# Shaping a nanobody against an ABM domain-containing protein

The target is an ABM domain-containing protein from Alphaproteobacteria. The site is a mostly helical surface, with some neighbouring loop residues.

Target sequence: MSILANHISIVTVTYANKAEAIASQALAETMMEKIALDNGCSRVRCYLSGESTRMILFEYQNEESQKKVVESLIEYSKIHSEAFQIKMNTVRGKLLSDSFKEK

Starting nanobody (VHH): QVQLVESGGGLVQAGGSLRLSCAASGSTSGIFLMGWYRQAPGKQRDFLAVIIDDGRTVYADSVKGRFTISRDNAKNTAYLQMNSLKVEDTAVYYCAAIDVDRRVRLYWGQGTQVTVSS

A model of the two together, with the target as the first chain:
């Protein structure tokens, strides 16, 4: 398997306040992460940037898995944007290298 | 399949207090969080507070220290205790619930009017 087959999406979600970011992260841990992993996502990592921006890293083997995950999250995304005042941006990428520190 | 009914709104003088209630009925076992929002005329709906099923509470900065959200799980009811009310707190207050049983669902109450007079 080529290392270049790995794909990511980075989603940044900016909330009107820190409180909404915290509430949304709790919902994500309960639902969004499970839906993504069950439908083709290899890894989900959630980060806080500043006080009110969540950064979500989704990893996939290929674009097909990415499309399946996006489709599986449509309902969640509608609820999320209705419950919280958000601005969202998505950037996609392909793996160029993978370096890590051995145990 | 969840219905939410707010109560406790009304007219109150600035500096006063009100307690809002939101009773949930129907298939309530999947409710993950309950929250309170408000909307003044001509404005967007504002997030105020949520209580999560693990007991965590989260508040918007504008109401932190004055408002307290709580939940009685036996009654499937969320409460919003509002103290030190200001004229700018005048709005329709909405209860919301997010259910996570199999699928994510968002439910809204009908709203209850709170009017704070000087």
């Amino acid at each position: 398997m080529s290392i270049l087959a790995n794909h990511i999406s980075i989603v940044t979600v900016t909330y009107a306040n820190k409180a909404e970011a915290i509430a949304s992260q709790a919902l994500a841990e309960t639902m969004m992460e499970k839906i993504a992993l069950d439908n083709g996502c290899s890894r989900v990592r959630c980060y806080l940037s500043g006080e009110s921006t969540r950064m979500i890293l989704f990893e996939y083997q290929n674009e097909e898995s990415q499309k399946k995950v996006v489709e599986s999250l449509i309902e969640y995304s509608k609820i999320h944007s209705e419950a919280f005042q958000i601005k969202m941006n998505t950037v996609r990428g392909k793996l160029l290298s993978d370096s890590f520190k051995e145990k | 399949q969840v219905q939410l009914v707010e109560s406790g709104g009304g007219l109150v003088q600035a500096g006063g207090s009100l307690r809002l209630s939101c009773a949930a009925s129907g298939s309530t076992s999947g409710i993950f969080l309950m929250g309170w929002y408000r909307q003044a005329p001509g404005k967007q709906r504002d997030f105020l507070a949520v209580i999560i099923d693990d007991g965590r509470t989260v508040y918007a900065d504008s109401v932190k220290g004055r408002f307290t959200i709580s939940r009685d799980n036996a009654k499937n009811t969320a409460y919003l205790q509002m103290n030190s009310l200001k004229v700018e707190d005048t709005a329709v207050y909405y209860c919301a619930a997010i259910d996570v049983d199999r699928r994510v669902r968002l439910y809204w109450g009908q709203g209850t009017q709170v009017t704070v007079s000087s």

Every structure and outcome here is a model's prediction, unverified by experiment. Residues are numbered sequentially along each chain, not by an antibody scheme. Each design changes the binder and is compared with the reference, the best design so far.

## 1. V50->I

V50, in CDR2, only grazes target A23. V50->I is flagged for a large predicted affinity loss.

Isoleucine packs against A23, and the hydrogen bond to target Q85 passes from binder Q44 to the backbone of binder R45. These contacts do not explain the loss, though the extra bulk may crowd the interface.

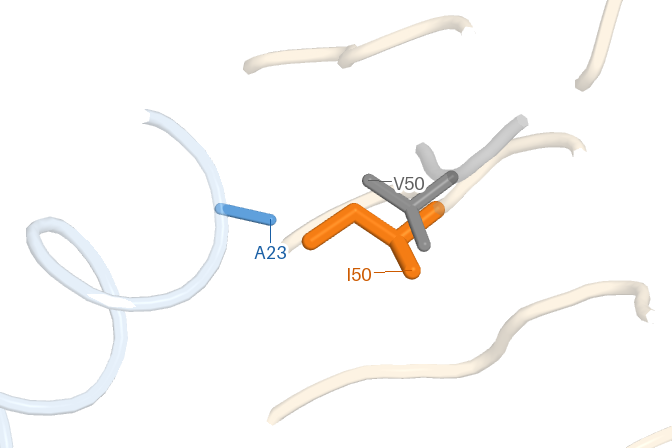
V50->I beside target A23, with the old side chain gray, the new one orange and target residues blue. Only one of the repeated predictions is pictured each time, with dashes for its possible hydrogen bonds; the text goes by what most predictions agree on, which may be fewer bonds.

## 2. I98->T

I98, in CDR3, rests against target L27. In silico, the I98->T variant's affinity falls far below the reference's.

Threonine leaves L27 and merely brushes target I79, while binder F32 loses target A26. A smaller, polar side chain probably covers this hydrophobic spot poorly, and new contacts elsewhere do not compensate.

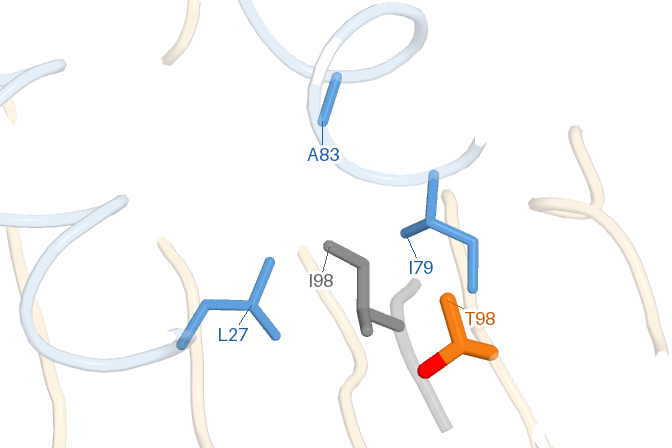
I98->T with target L27, I79 and A83.

## 3. R105->S

R105, in CDR3, forms a salt bridge with target E75. With R105->S on the binder, predicted binding goes up, and this design becomes the reference.

Serine gives up the bridge and only skims target I79, so contacts do not explain the gain. Binder R103 already pairs with E75, which may make a second arginine dispensable.

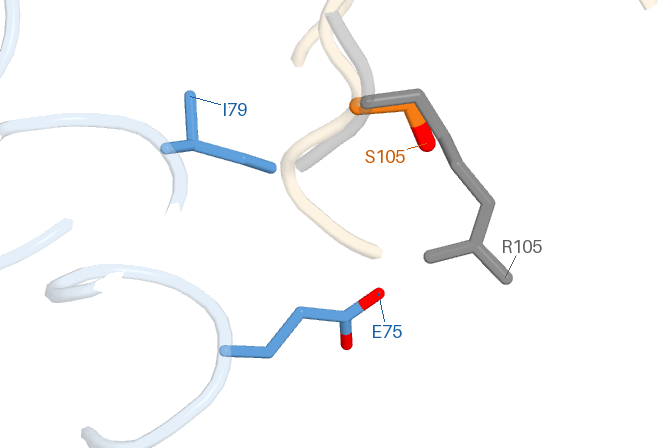
R105->S with target E75 and I79.

## 4. F32->N, I52->Y, V58->L and V104->L

F32 in CDR1 covers target A26, L27 and T30. In CDR2, I52 grazes target A26 and V58 meets A19 and I22. V104 in CDR3 lies against target Y76 and I79. Engineered into the reference, the four changes greatly loosen predicted binding.

The model finds no reliable binding arrangement. Losing the aromatic ring of F32 is a plausible cause, but no change is isolated.

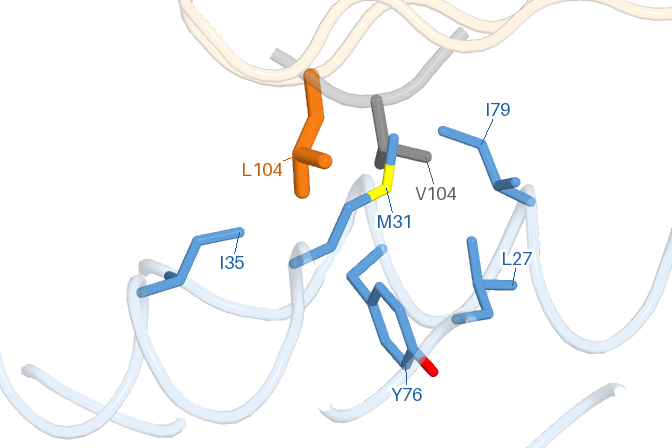
V104->L with target L27, M31, I35, Y76 and I79.

## 5. I52->E

I52 makes only slight contact with target A26. I52->E is flagged as probably neutral for predicted affinity, and the reference stays.

Glutamate touches A26 just as lightly, suggesting an edge position that tolerates charge. The hydrogen bond to target Q85 again passes from binder Q44 to R45, so that exchange need not be costly.

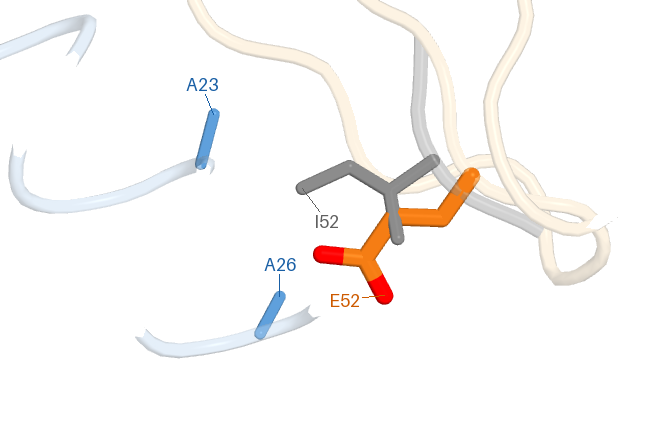
I52->E with target A23 and A26.

## 6. V50->L, R56->H, V58->N and R103->H

In CDR2, V50 brushes target A23, R56 brushes A26, and V58 sits on A19 and I22. R103 in CDR3 pairs with target E75. In silico, this variant's affinity declines steeply relative to the reference.

Its placement on the target is uncertain. Histidine is short and mostly uncharged, and asparagine suits a nonpolar patch poorly, but the blame cannot be divided.

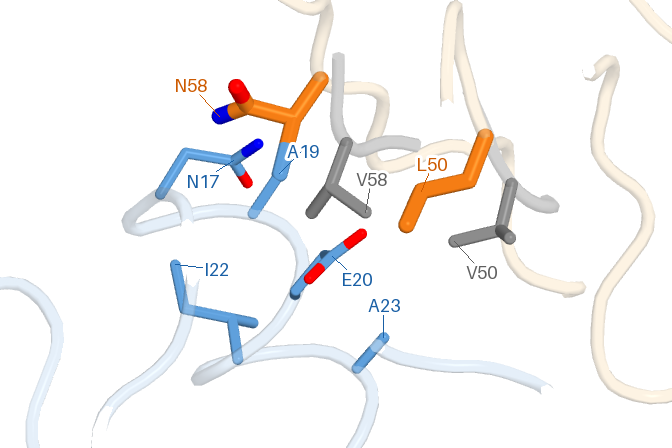
V58->N and V50->L with target N17, A19, E20, I22 and A23.

## 7. R102->I

R102, in CDR3, lightly touches target M31. R102->I sends predicted binding sharply down against the reference.

Isoleucine makes no lasting target contact. Losing so faint a touch hardly explains the drop, and arginine may instead support the loop's shape or charge.

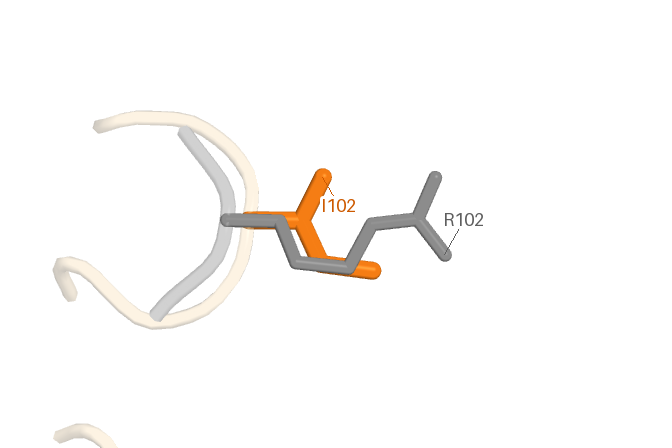
R102->I, with no target residue close enough to be drawn.

## 8. R103->D

R103 supplies the remaining salt bridge to target E75. Built into the reference, R103->D is predicted to weaken binding greatly.

No trustworthy complex emerges. Aspartate would put a negative charge near a glutamate, probably turning attraction into repulsion.

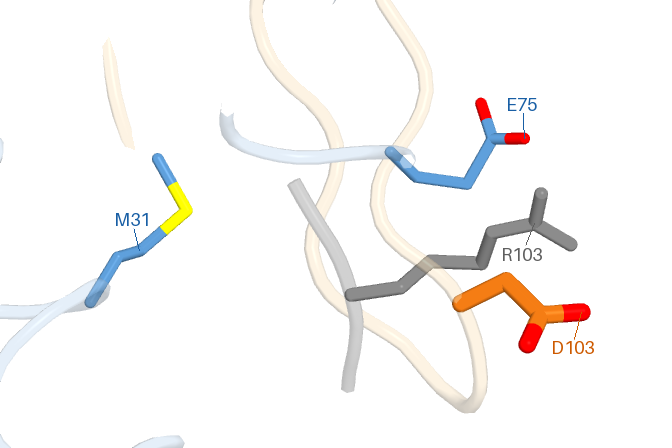
R103->D with target M31 and E75.

## 9. V100->L

V100, in CDR3, nestles against target T30 and M31. V100->L is flagged for a major loss of predicted affinity.

The binder can no longer be placed with confidence. Leucine is also hydrophobic, but it is longer and branches farther from the backbone, so shape is the likely problem.

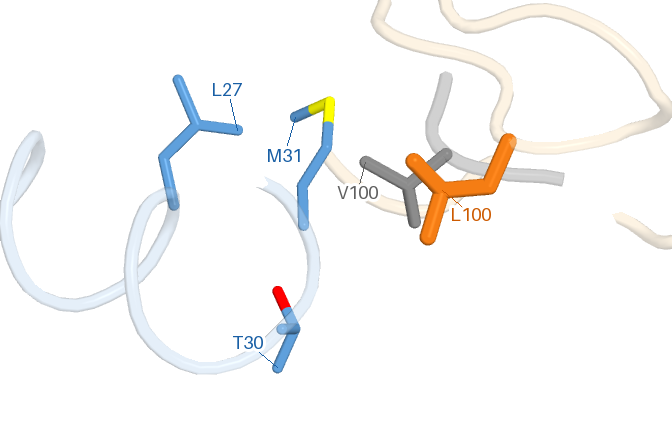
V100->L with target L27, T30 and M31.

## 10. L106->Y

L106, in CDR3, lies across target I79, E82 and A83. The L106->Y variant's computed affinity is far below the reference's.

The model settles on no dependable arrangement. A rigid ring with a hydroxyl may not fit the space that leucine fills.

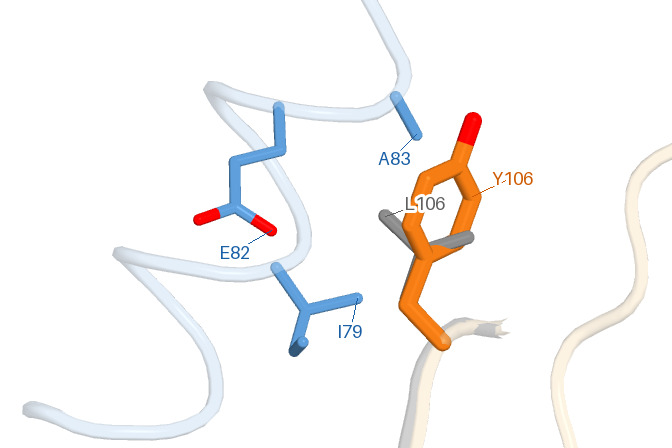
L106->Y with target I79, E82 and A83.

## 11. V104->M

V104 contacts target Y76 and I79. With V104->M on the binder, predicted binding is down by a wide margin.

Methionine also reaches target L27 and M31, but the binder shifts and its Q44 loses the hydrogen bond to target Q85. The longer side chain may win its contacts by displacing the rest of the interface.

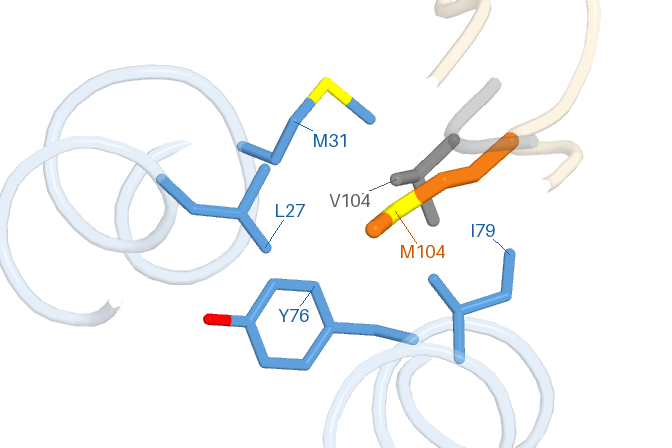
V104->M with target L27, M31, Y76 and I79.

## 12. L106->R

L106 packs against target I79, E82 and A83. Introduced into the reference, L106->R greatly loosens modelled binding.

Arginine could in principle pair with E82, yet no credible complex forms. Taken with the tyrosine result, this suggests that the position needs a moderately sized, nonpolar side chain.

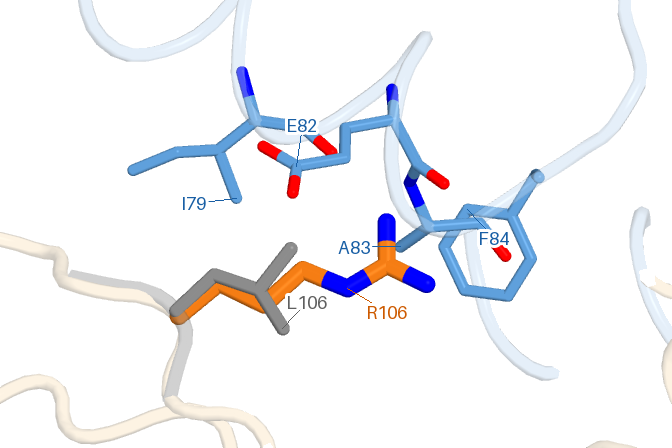
L106->R laid onto the earlier design's pose, with target I79, E82, A83 and F84.

## 13. V104->W

Here tryptophan replaces the valine resting on target Y76 and I79. V104->W is flagged for a steep fall in predicted affinity.

The ring meets target M31, I35, E75 and I79 but misses Y76. Although contacts form elsewhere, binder R103 loses target E75, Q44 loses Q85, and F32 loses A26. Excess bulk probably disturbs the wider fit.

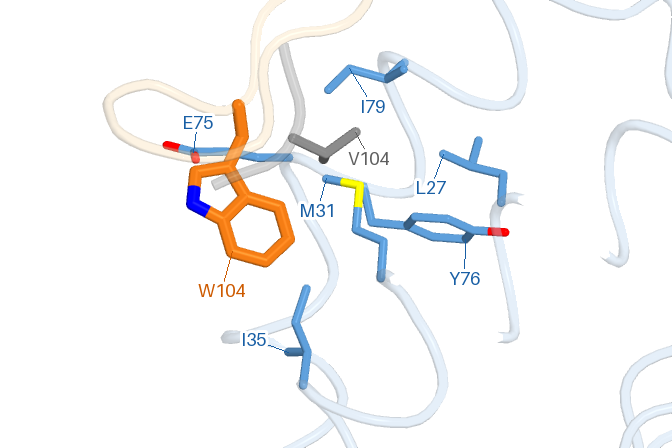
V104->W with target L27, M31, I35, E75, Y76 and I79.

## 14. I98->L

I98 leans on target L27. In silico, I98->L leaves affinity far short of the reference's.

The binding arrangement becomes uncertain, although the two residues are isomers. Threonine keeps isoleucine's branch point and leucine keeps its size and hydrophobicity, so the position seems to need these features together.

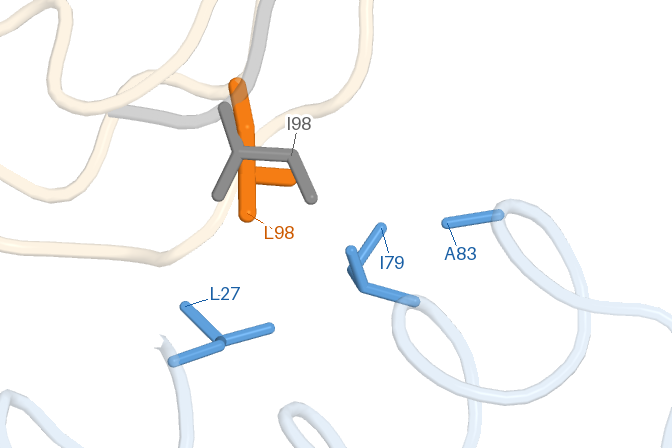
I98->L with target L27, I79 and A83.

## 15. D53->S, V58->L, S105->R and L106->A

In CDR2, D53 has no stable target contact, and V58 meets target A19 and I22. In CDR3, S105 skims target I79, while L106 covers I79, E82 and A83. With these changes, predicted binding is far down against the reference.

S53 stays out of contact, L58 adds target A23, and R105 only brushes I79. A106 keeps just I79, while binder W108 loses its hydrogen bond to target E82 and binder F47 leaves target F84. Shrinking L106 is a likely contributor, though it is not tested alone.

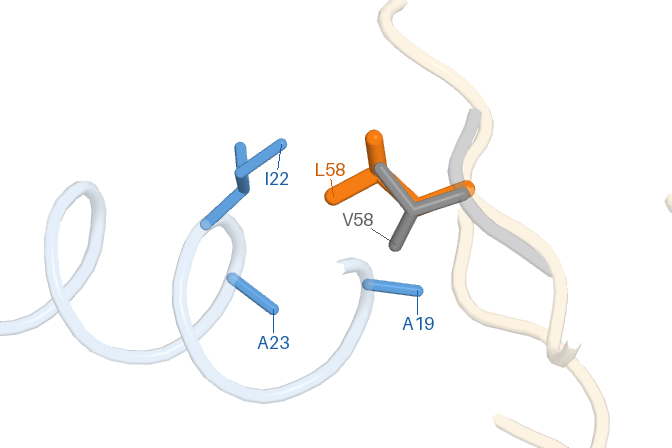
V58->L with target A19, I22 and A23.

## 16. D99->T

D99, in CDR3, makes no persistent contact with the target. Engineered into the reference, D99->T tightens predicted binding and is carried forward with R105->S.

Threonine makes none either, so the contacts offer no explanation. Removing a charge or adding a branched side chain may help position binder I98 and V100 on either side.

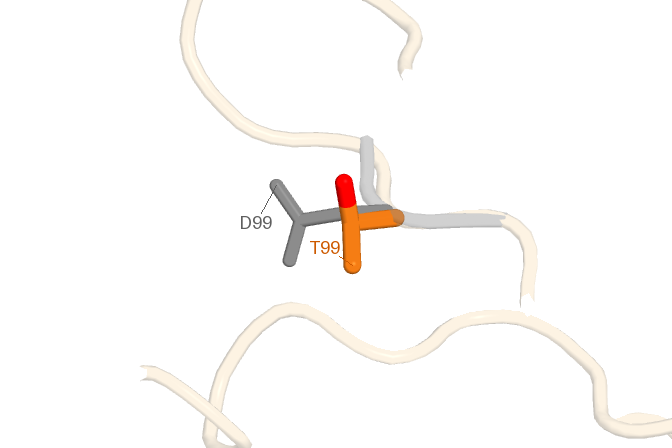
D99->T, with no target residue near enough to be drawn.

## 17. D54->N, R56->E, T57->R and V58->L

All four lie in CDR2. D54 and T57 lack stable target contacts, R56 grazes target A26, and V58 rests on A19 and I22. The set is flagged for a predicted affinity gain and joins the reference.

N54 and R57 remain out of contact, E56 brushes target I22, and L58 extends its packing to A23. Fuller coverage of this nonpolar patch may help. However, V58->L also appears in designs 4 and 15, so the credit belongs to the group.

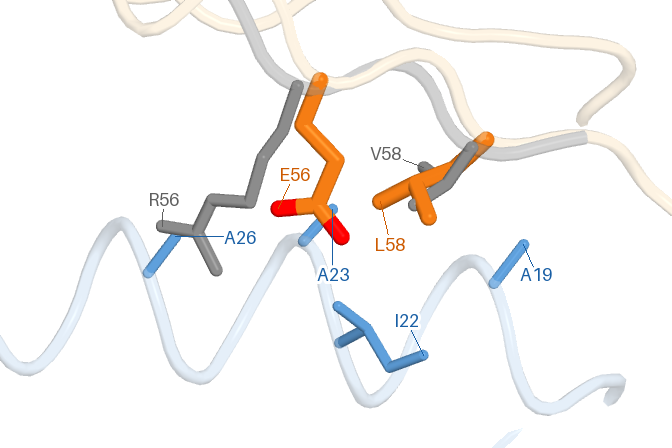
V58->L and R56->E with target A19, I22, A23 and A26.

## 18. V104->I

In the current reference, V104 contacts target M31, Y76 and I79. In silico, the V104->I variant's affinity is on par with the reference's, and valine is kept.

Isoleucine adds target L27 without evident benefit. Unlike methionine and tryptophan, it is compact and branches next to the backbone as valine does, which may explain why it is tolerated.

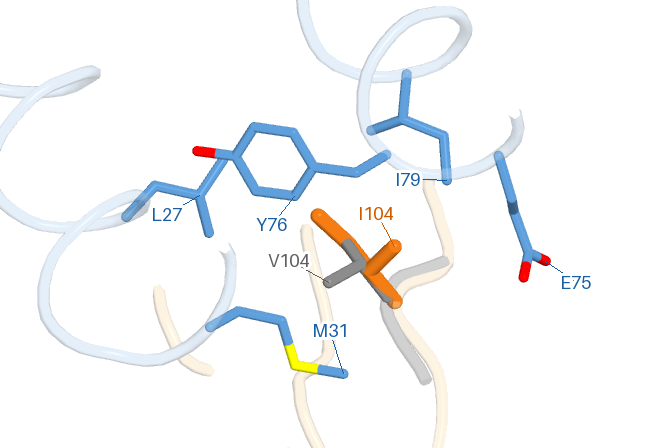
V104->I with target L27, M31, E75, Y76 and I79.

## The final design

Design 17 is the best overall, carrying D54->N, R56->E, T57->R, V58->L, D99->T and R105->S. Its predicted binding is far better than the starting nanobody's, and its interface is modelled with confidence.

Final sequence: QVQLVESGGGLVQAGGSLRLSCAASGSTSGIFLMGWYRQAPGKQRDFLAVIIDNGERLYADSVKGRFTISRDNAKNTAYLQMNSLKVEDTAVYYCAAITVDRRVSLYWGQGTQVTVSS

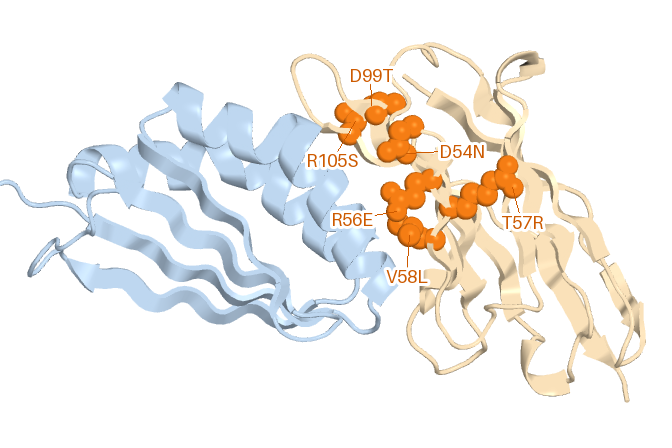
The final complex, with the target pale blue, the binder pale orange and side chains that differ from the start as orange spheres.

## What this target wants from a binder

The predictions favor closely fitted aliphatic side chains in CDR3: isoleucine at 98 against target L27, valine at 100 against T30 and M31, valine or isoleucine at 104 against M31, Y76 and I79, and leucine at 106 across I79, E82 and A83. They also favor arginine at 103, facing target E75, and arginine at 102, serine at 105 and threonine at 99 for reasons the contacts leave open.

Outside CDR3, binder F32 covers target A26, L27 and T30, and L58 covers A19, I22 and A23. In the framework, F47 packs against target A19, E20 and F84, while Y37, Q44 and W108 hydrogen-bond to the A83 backbone, Q85 and E82, respectively. None of these is varied alone, so their individual requirements are less certain.

The predictions argue against enlarging V50 or V100, replacing I98 with threonine or leucine, long or bulky residues at 104, tyrosine or arginine at 106, and negative charge at 103. They favor preserving the hydrophobic fit and exploring positions around it, since an added contact does not by itself improve predicted binding.